# Substitutions in a minibinder against a DOMON domain-containing protein

The starting design is a 73-residue minibinder with a long N-terminal loop followed by two helices. It lays its first helix across strands of the target, a DOMON domain-containing protein from Bacteroidota. All structures here are computed, and every statement about binding is inferred from them rather than measured.

Target sequence: MNYDKYNSMKKLVFIWLLSITSEQCRAQDIPKKVVSKNRMEVRWYFEKDIVHFEMTAPTKGWVAIGFNTHSGTQGTYLLMGNVIKGQAQVVEYYTLAPGNYKTVESLSGVPQLKNISGIEINNSTMLQFSLPKDFTSTYQRKLSENIEYTMLMAYSQQDDFQHHSIMRTSINVKL

Starting design: QLDPADLPLNFDVDYQEPDPDLPDEEEDAEQVALLRVAFAIQQALEARGIGGYTDDDIRRAAERALRAYRRSQ

Predicted complex (target, then binder):
Amino acid sequence: MNYDKYNSMKKLVFIWLLSITSEQCRAQDIPKKVVSKNRMEVRWYFEKDIVHFEMTAPTKGWVAIGFNTHSGTQGTYLLMGNVIKGQAQVVEYYTLAPGNYKTVESLSGVPQLKNISGIEINNSTMLQFSLPKDFTSTYQRKLSENIEYTMLMAYSQQDDFQHHSIMRTSINVKL
Amino acid sequence: QLDPADLPLNFDVDYQEPDPDLPDEEEDAEQVALLRVAFAIQQALEARGIGGYTDDDIRRAAERALRAYRRSQ
């Protein structure tokens, strides 16, 4: 491929990117439920039998949300994620006791997370993922529209999920 | 020294203060918008098998696109 053809392809890619990003900028105004606290933002919406989540935090480390029906850490269904070298992961945990949380999979549960994606730029992390609204589990909490939960929001400076958070808070939220 | 993850969630609300160098709310909103645009660009490139870009390339493209979009409003 000669130099002129290479430059023409770069121009076409750039124009195409502008068209796509313009649509995504417009789509940012799609109605979603949202909460923000301590520089962390969580957005979600329900679609048929799926709830879609987006969480963002000003960190290069892990970001997490958790769900419980009462105060206290025992029984929190915890969703922790990070982005390492452009690869997003989100892992489902269950909190057995303060400071003692194990993967749902290690407790013989079946992971339910789908559509996991994310990006890390400018020392900030965004993660997106989905959960079915209806599944049976001892260690995962069913998340239903218009039901109130105690939602944990947390993030850390490090990607290691065992590293302590630098921010952790809870909010009562009606999904 | 207690690990913050070991503490009860709802008894010591906000027991860790945010890093004082964290941006304010307006700057947070700008960073979230940038992240969403950057994410869309990344996904579009990956879906088409286009590689050879850096995180800096994605960030700069997202900044330009967001700036152009806002000027058209």

In the binder's loop, Tyr15, Gln16, Pro18 and Leu22 rest against target Arg168, Ile166, Asn38 and Arg39, respectively. Early in helix 1, binder Asp28 forms a salt bridge with target Arg39, and binder Gln31 hydrogen-bonds to target Asn122. Binder Leu35, Phe39 and Gln42 cover the target strands between Ser117 and Gln128. Binder Arg36 pairs with target Glu41 and Glu54, close to the like charge of target Arg43. Further along, binder Ala40, Ala44 and Arg48 meet the target's helical residues Gln24, Ile20 and Trp16.

Each step makes one substitution in the baseline, the best binder design up to that point.

## 1. Ala38→Val

Ala38→Val in helix 1 weakens predicted binding. The alanine only grazes target Ile119 and Ile121, and with valine the binder cannot be placed reliably on the target. A β-branched side chain may crowd this spot or suit the helix less well, although there are no dependable new contacts to check this against. The starting design remains the baseline.

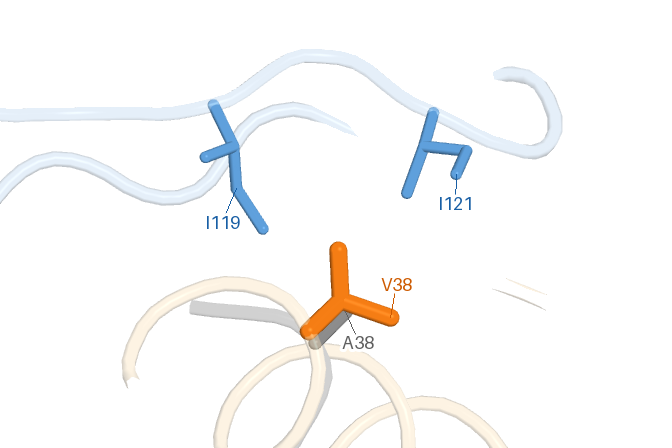
Ala38→Val beside target Ile119 and Ile121, with the old side chain in gray, the new one in orange and target residues in blue. The close-ups each come from a single predicted structure, whose polar contacts are dashed; the text counts only contacts that most of the models share.

## 2. Phe39→Leu

With Phe39→Leu in helix 1, predicted binding is much stronger. Both side chains lie against target Ser117, Gly118, Ile119, Met126 and Gln128, but the binder shifts its position. Its loop gains contacts: Pro8 with target Tyr101, Tyr15 with target Ile166, and Gln16 with target Asn38. Leucine plausibly keeps the patch covered with nonpolar atoms while its smaller size lets the whole binder settle better. This variant becomes the baseline.

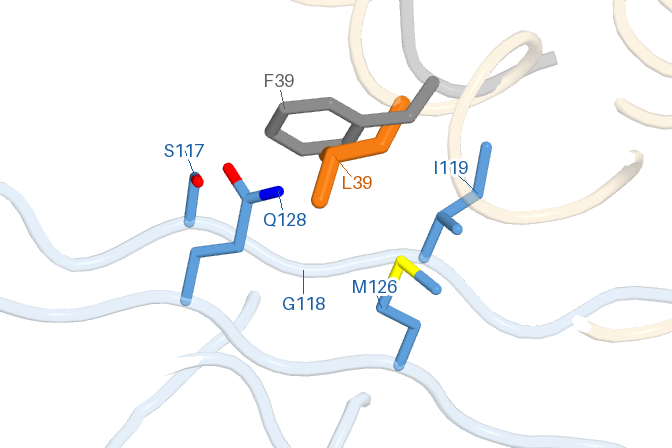
Phe39→Leu with target Ser117, Gly118, Ile119, Met126 and Gln128.

## 3. Asp24→Ser

Asp24→Ser, in the loop just before helix 1, leaves predicted binding about the same. Neither residue touches the target consistently, which may be why the charge is dispensable. The binder shifts, and its Phe11, Gln16 and Ala61 lose their respective contacts with target Leu78, Asn38 and Phe14, at no evident cost. The baseline keeps Asp24.

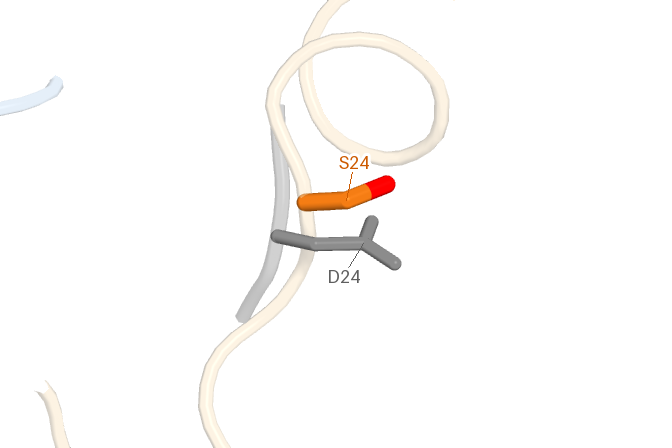
Asp24→Ser, with no target residue near enough to be drawn.

## 4. Arg64→Gln

Arg64→Gln in helix 2 makes no appreciable difference to predicted binding. The arginine has no lasting partner on the target, and the shorter, neutral glutamine finds none either. Elsewhere, binder Gln43 stops packing against target Ser117, and binder Tyr69 leaves target Arg26. The substitution is not carried forward.

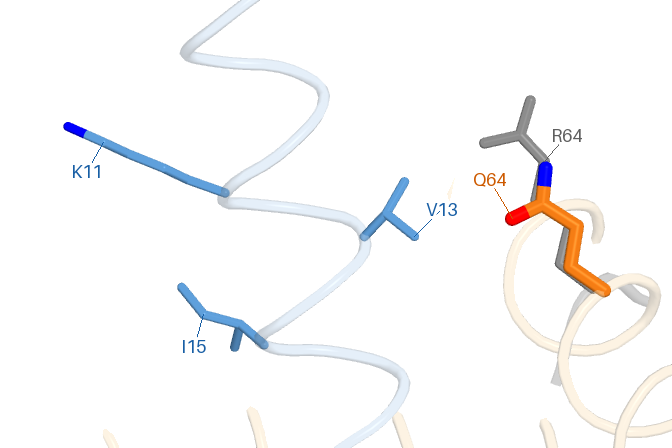
Arg64→Gln near target Lys11, Val13 and Ile15.

## 5. Glu17→Thr

After Glu17→Thr in the loop, predicted binding is essentially unchanged. Glutamate lies against target Ile166 and shares a backbone hydrogen bond with it. Threonine keeps only the bond, which suggests that the main chain matters more here than the side chain. Binder Leu9 gains contact with target Arg168, while binder Pro8, Phe11 and Ala61 part from target Tyr101, Leu78 and Phe14. Glu17 stays.

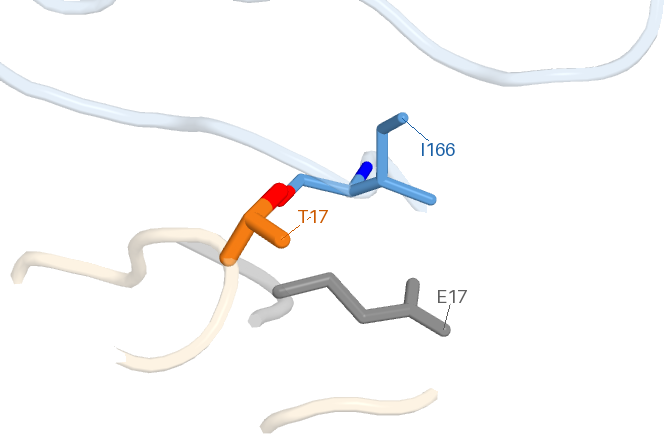
Glu17→Thr next to target Ile166.

## 6. Leu9→Met

The loop substitution Leu9→Met holds predicted binding level. Leucine sits in a hydrophobic cluster formed by target Trp62, Leu78, Met80 and Tyr101, and the flexible, nonpolar methionine reaches the same residues. A backbone hydrogen bond to target Gly99 disappears, but the preserved packing appears to be enough. The baseline retains Leu9.

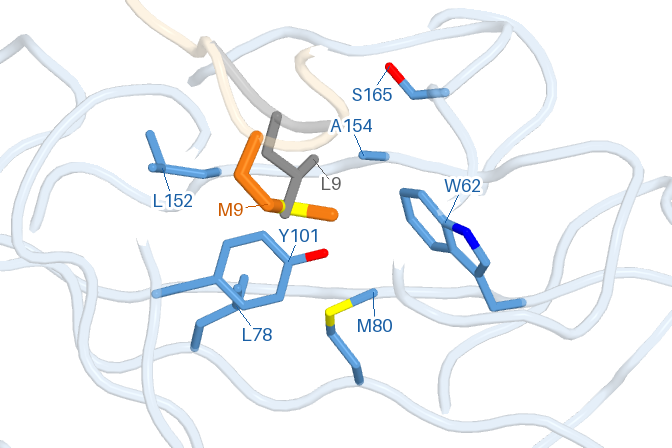
Leu9→Met among target residues including Trp62, Leu78, Met80 and Tyr101.

## 7. Ala44→Met

With Ala44→Met in helix 1, predicted binding is neither stronger nor weaker. In the baseline the alanine has no persistent target contact, whereas the longer methionine reaches target Ile20. Binder Asp28 also gains packing against target Arg39. The added nonpolar contact may be too peripheral to matter, and Ala44 is kept.

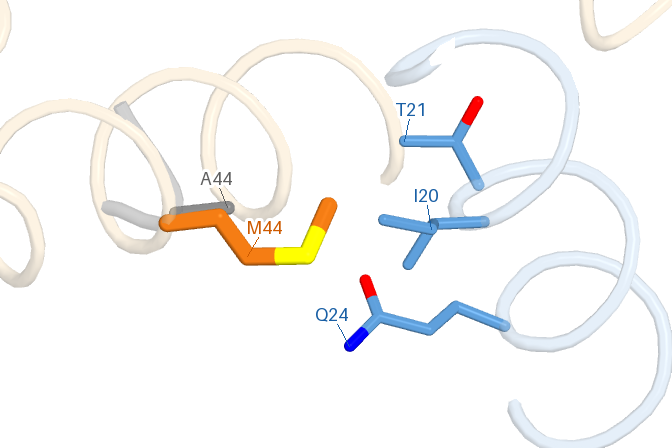
Ala44→Met with target Ile20, Thr21 and Gln24.

## 8. Leu35→Tyr

Leu35→Tyr in helix 1 makes predicted binding much weaker. Leucine fits against target Ile121, Ser124 and Met126, while the tyrosine variant has no trustworthy bound arrangement. A likely reading is that this largely nonpolar site cannot accommodate a large, rigid ring tipped with a hydroxyl group. Leu35 remains in the baseline.

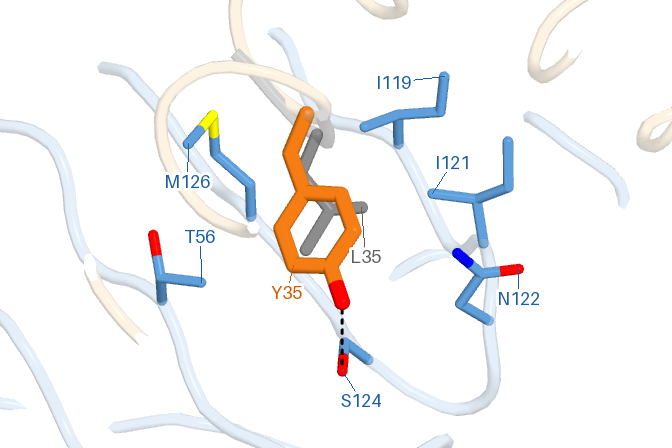
Leu35→Tyr with nearby target residues, including Ile119, Ile121, Ser124 and Met126.

## 9. Val32→Ser

Val32→Ser in helix 1 has little effect on predicted binding. Valine leans on target Thr56, whereas serine uses its hydroxyl to hydrogen-bond to target Glu41. The polar contact may roughly repay the lost packing. Binder Ala61 also loses touch with target Phe14. The baseline keeps Val32.

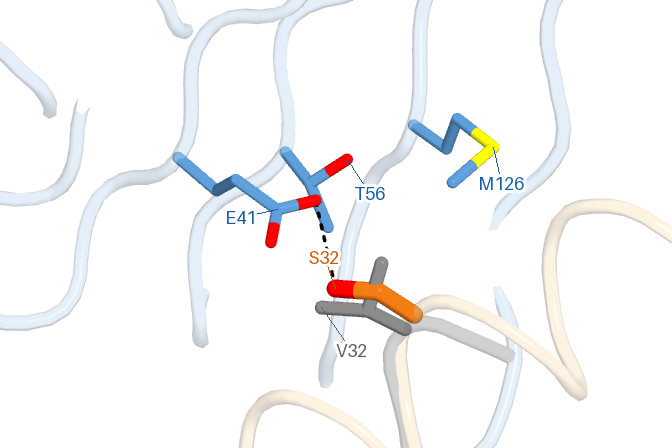
Val32→Ser beside target Glu41, Thr56 and Met126.

## 10. Tyr15→Gln

For Tyr15→Gln in the loop, predicted binding is on a par with the baseline. Like tyrosine, glutamine lies against target Ile166 and Arg168 and makes a backbone hydrogen bond with the latter. It adds hydrogen bonds to target Ser165 and Arg168, and the backbones of binder Leu7 and Pro8 gain bonds to target Arg168 and Ser165, respectively. The contacts do not explain the lack of benefit, though new hydrogen bonds often just replace ones made with water. Tyr15 stays.

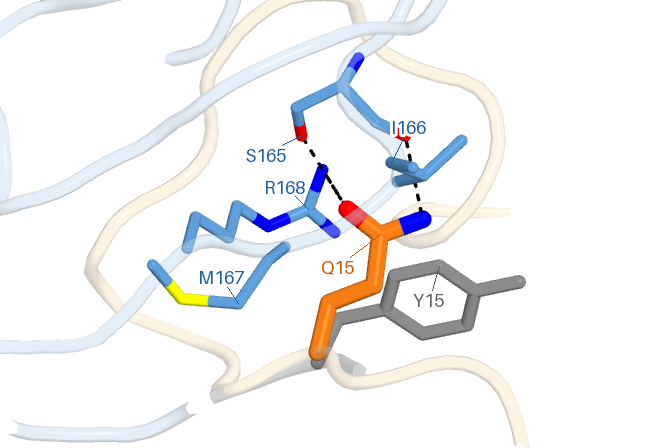
Tyr15→Gln along target Ser165, Ile166, Met167 and Arg168.

## 11. Leu9→Phe

Leu9→Phe in the loop leaves predicted binding much as it was. The ring takes over leucine's contacts with target Trp62, Leu78, Met80 and Tyr101. The backbone bond to target Gly99 is lost, as is the contact between binder Ala61 and target Phe14. Taken with the methionine variant, this suggests that the cluster accepts several hydrophobic shapes about equally. Leu9 is retained.

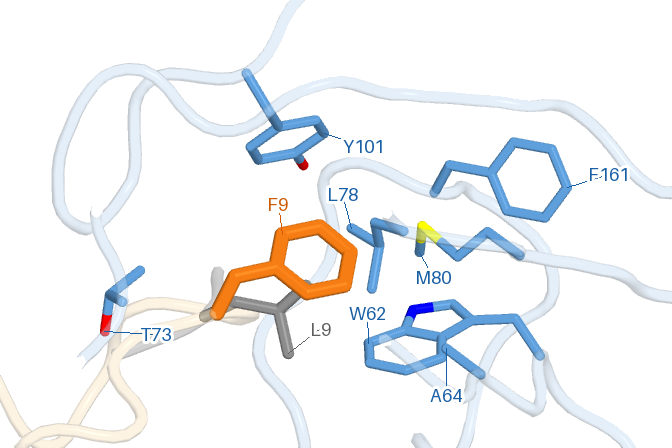
Leu9→Phe among target residues including Trp62, Leu78, Met80 and Tyr101.

## 12. Arg64→Trp

With Arg64→Trp in helix 2, predicted binding shows no clear change. Unlike arginine, tryptophan finds a regular partner in target Lys10. Meanwhile, binder Leu22 and Ala61 lose their contacts with target Arg39 and Phe14. Charged, polar and aromatic residues all fare alike at position 64, so it seems to contribute little. The baseline is unchanged.

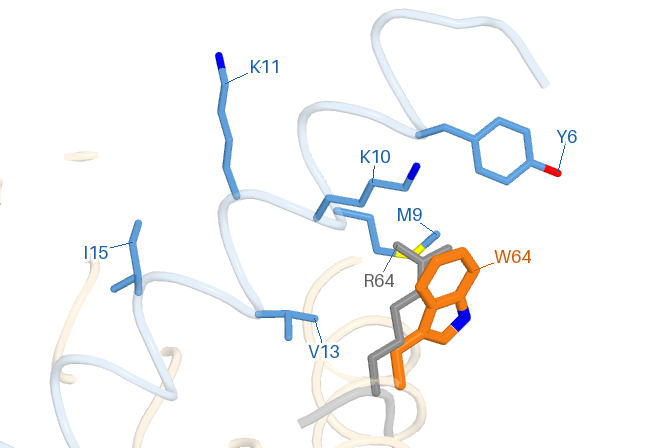
Arg64→Trp near target Tyr6, Met9, Lys10, Lys11, Val13 and Ile15.

## 13. Val13→Glu

Val13→Glu in the loop is neutral for predicted binding. The valine's backbone hydrogen-bonds to target Arg168. Glutamate only brushes that arginine and forms no salt bridge, so opposite charges alone do not guarantee a pairing. Binder Ala61 and Tyr69 also come away from target Phe14 and Arg26. Val13 is kept.

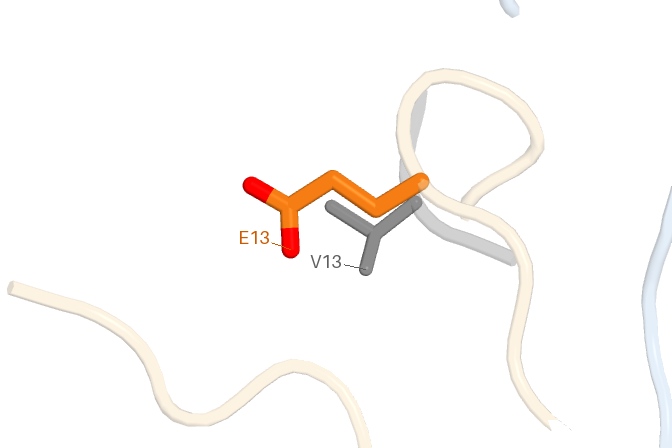
Val13→Glu, with no target residue within drawing range.

## 14. Leu39→Lys

After Leu39→Lys in helix 1, predicted binding is far weaker. Lysine still touches target Ser117, Gly118 and Ile119 but gives up Met126 and Gln128. Nearby, binder Gln42 loses its hydrogen bond to the backbone of target Gly118, and binder Gln43 loses both its bond and its packing with target Ser117. The charged amine probably resists burial on this patch, loosening the next helical turn as well. Leu39 stays in the baseline.

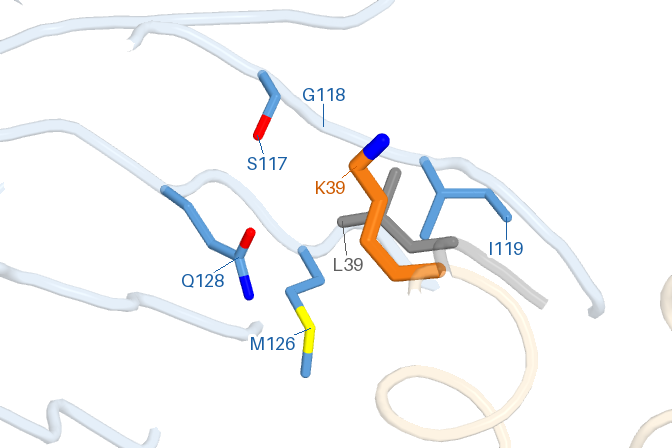
Leu39→Lys with target Ser117, Gly118, Ile119, Met126 and Gln128.

## 15. Asn10→Gln

Asn10→Gln in the loop gives about the same predicted binding. The longer amide no longer rests on target Pro98, but the residue's backbone still hydrogen-bonds to target Arg168. As at position 17, the side-chain contact appears expendable. The substitution is not adopted.

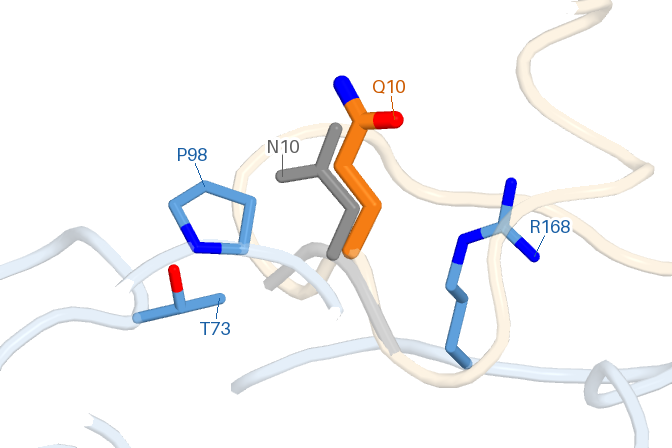
Asn10→Gln beside target Thr73, Pro98 and Arg168.

## 16. Ala65→Ile

With Ala65→Ile in helix 2, predicted binding holds steady. Alanine scarcely reaches target Leu18, while the bulkier isoleucine settles against target Thr21. Binder Ala61 and Tyr69, a turn to either side, lose their contacts with target Phe14 and Arg26, so the packing may simply be redistributed. Ala65 remains.

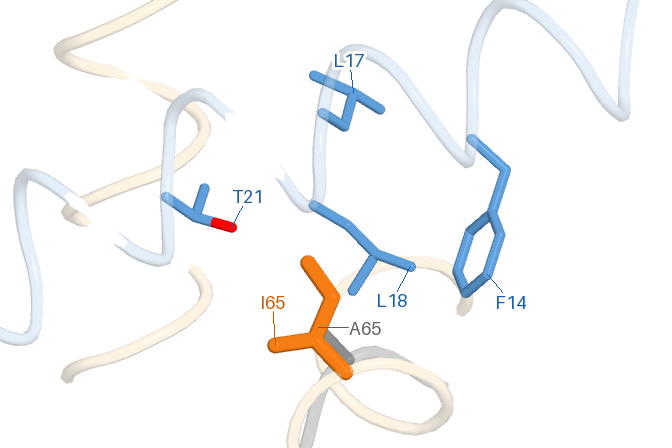
Ala65→Ile near target Phe14, Leu17, Leu18 and Thr21.

## 17. Asp28→Phe

Asp28→Phe, early in helix 1, strengthens predicted binding. Aspartate offers a salt bridge to target Arg39, whereas the phenyl ring spreads over target Arg39, Met40, Glu41, Thr56, Ala57 and Pro58. Binder Glu25 now lies against target Arg39 and takes over the salt bridge, and binder Pro23 meets target Pro58.

In exchange, binder Gln31 loses its hydrogen bond to target Asn122, and binder Pro8 and Tyr69 leave target Tyr101 and Arg26. The gain plausibly comes from covering a broad surface while a neighbor preserves the charge pairing. This variant becomes the baseline.

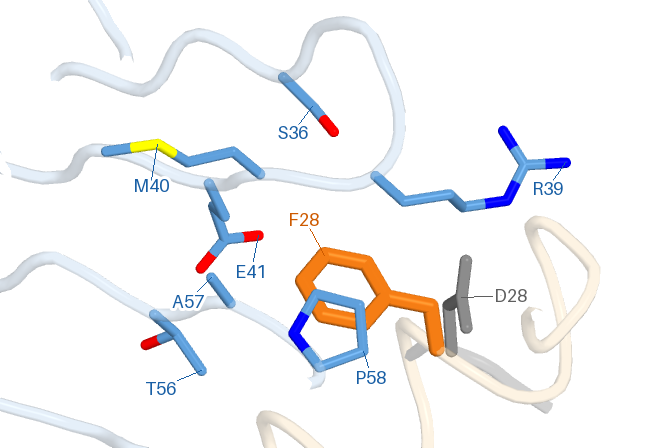
Asp28→Phe with target Ser36, Arg39, Met40, Glu41, Thr56, Ala57 and Pro58.

## The final design

The best design of the series carries Phe39→Leu and Asp28→Phe. Its predicted binding is much stronger than that of the starting design, and its interface is modelled with confidence.

Final design: QLDPADLPLNFDVDYQEPDPDLPDEEEFAEQVALLRVALAIQQALEARGIGGYTDDDIRRAAERALRAYRRSQ

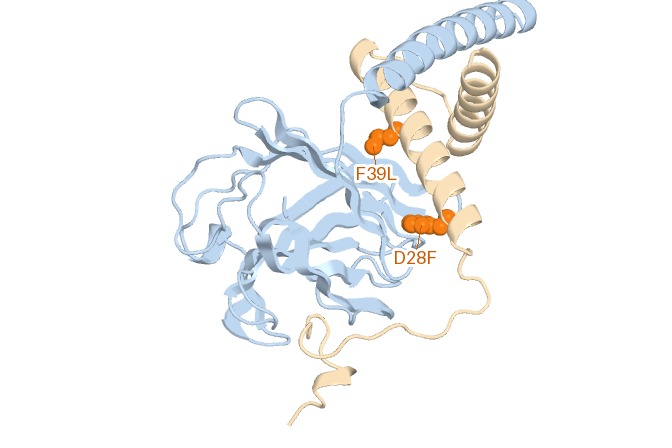
The whole final complex, with the target in pale blue, the binder in pale orange and the substituted side chains, Phe28 and Leu39, as orange spheres.

## What this target wants from a binder

The predictions favor a well-fitted hydrophobic face on helix 1. At binder position 39, leucine suits the patch around target Ile119 and Met126 far better than phenylalanine or lysine. Leucine is also preferred to tyrosine at 35, and alanine to valine at 38. Position 28 has room for an aromatic ring over the surface between target Arg39 and Pro58. Polar contacts border this face: binder Glu25 with target Arg39, binder Arg36 with target Glu41 and Glu54, and binder Gln42 and Gln43 with target Gly118 and Ser117. These polar positions are never substituted, so their individual importance is untested.

The binder's loop supplies another contact region. Leucine, methionine and phenylalanine all serve at position 9, against the hydrophobic cluster around target Trp62. Binder positions 10, 13, 15 and 17 make backbone hydrogen bonds to target Arg168 or Ile166 and tolerate the side chains tried. New contacts from binder positions 44, 64 and 65 bring no predicted gain.

Above all, the predictions favor avoiding a charged residue such as lysine at binder position 39, bulky rings at 35 and 39, and β-branching at 38.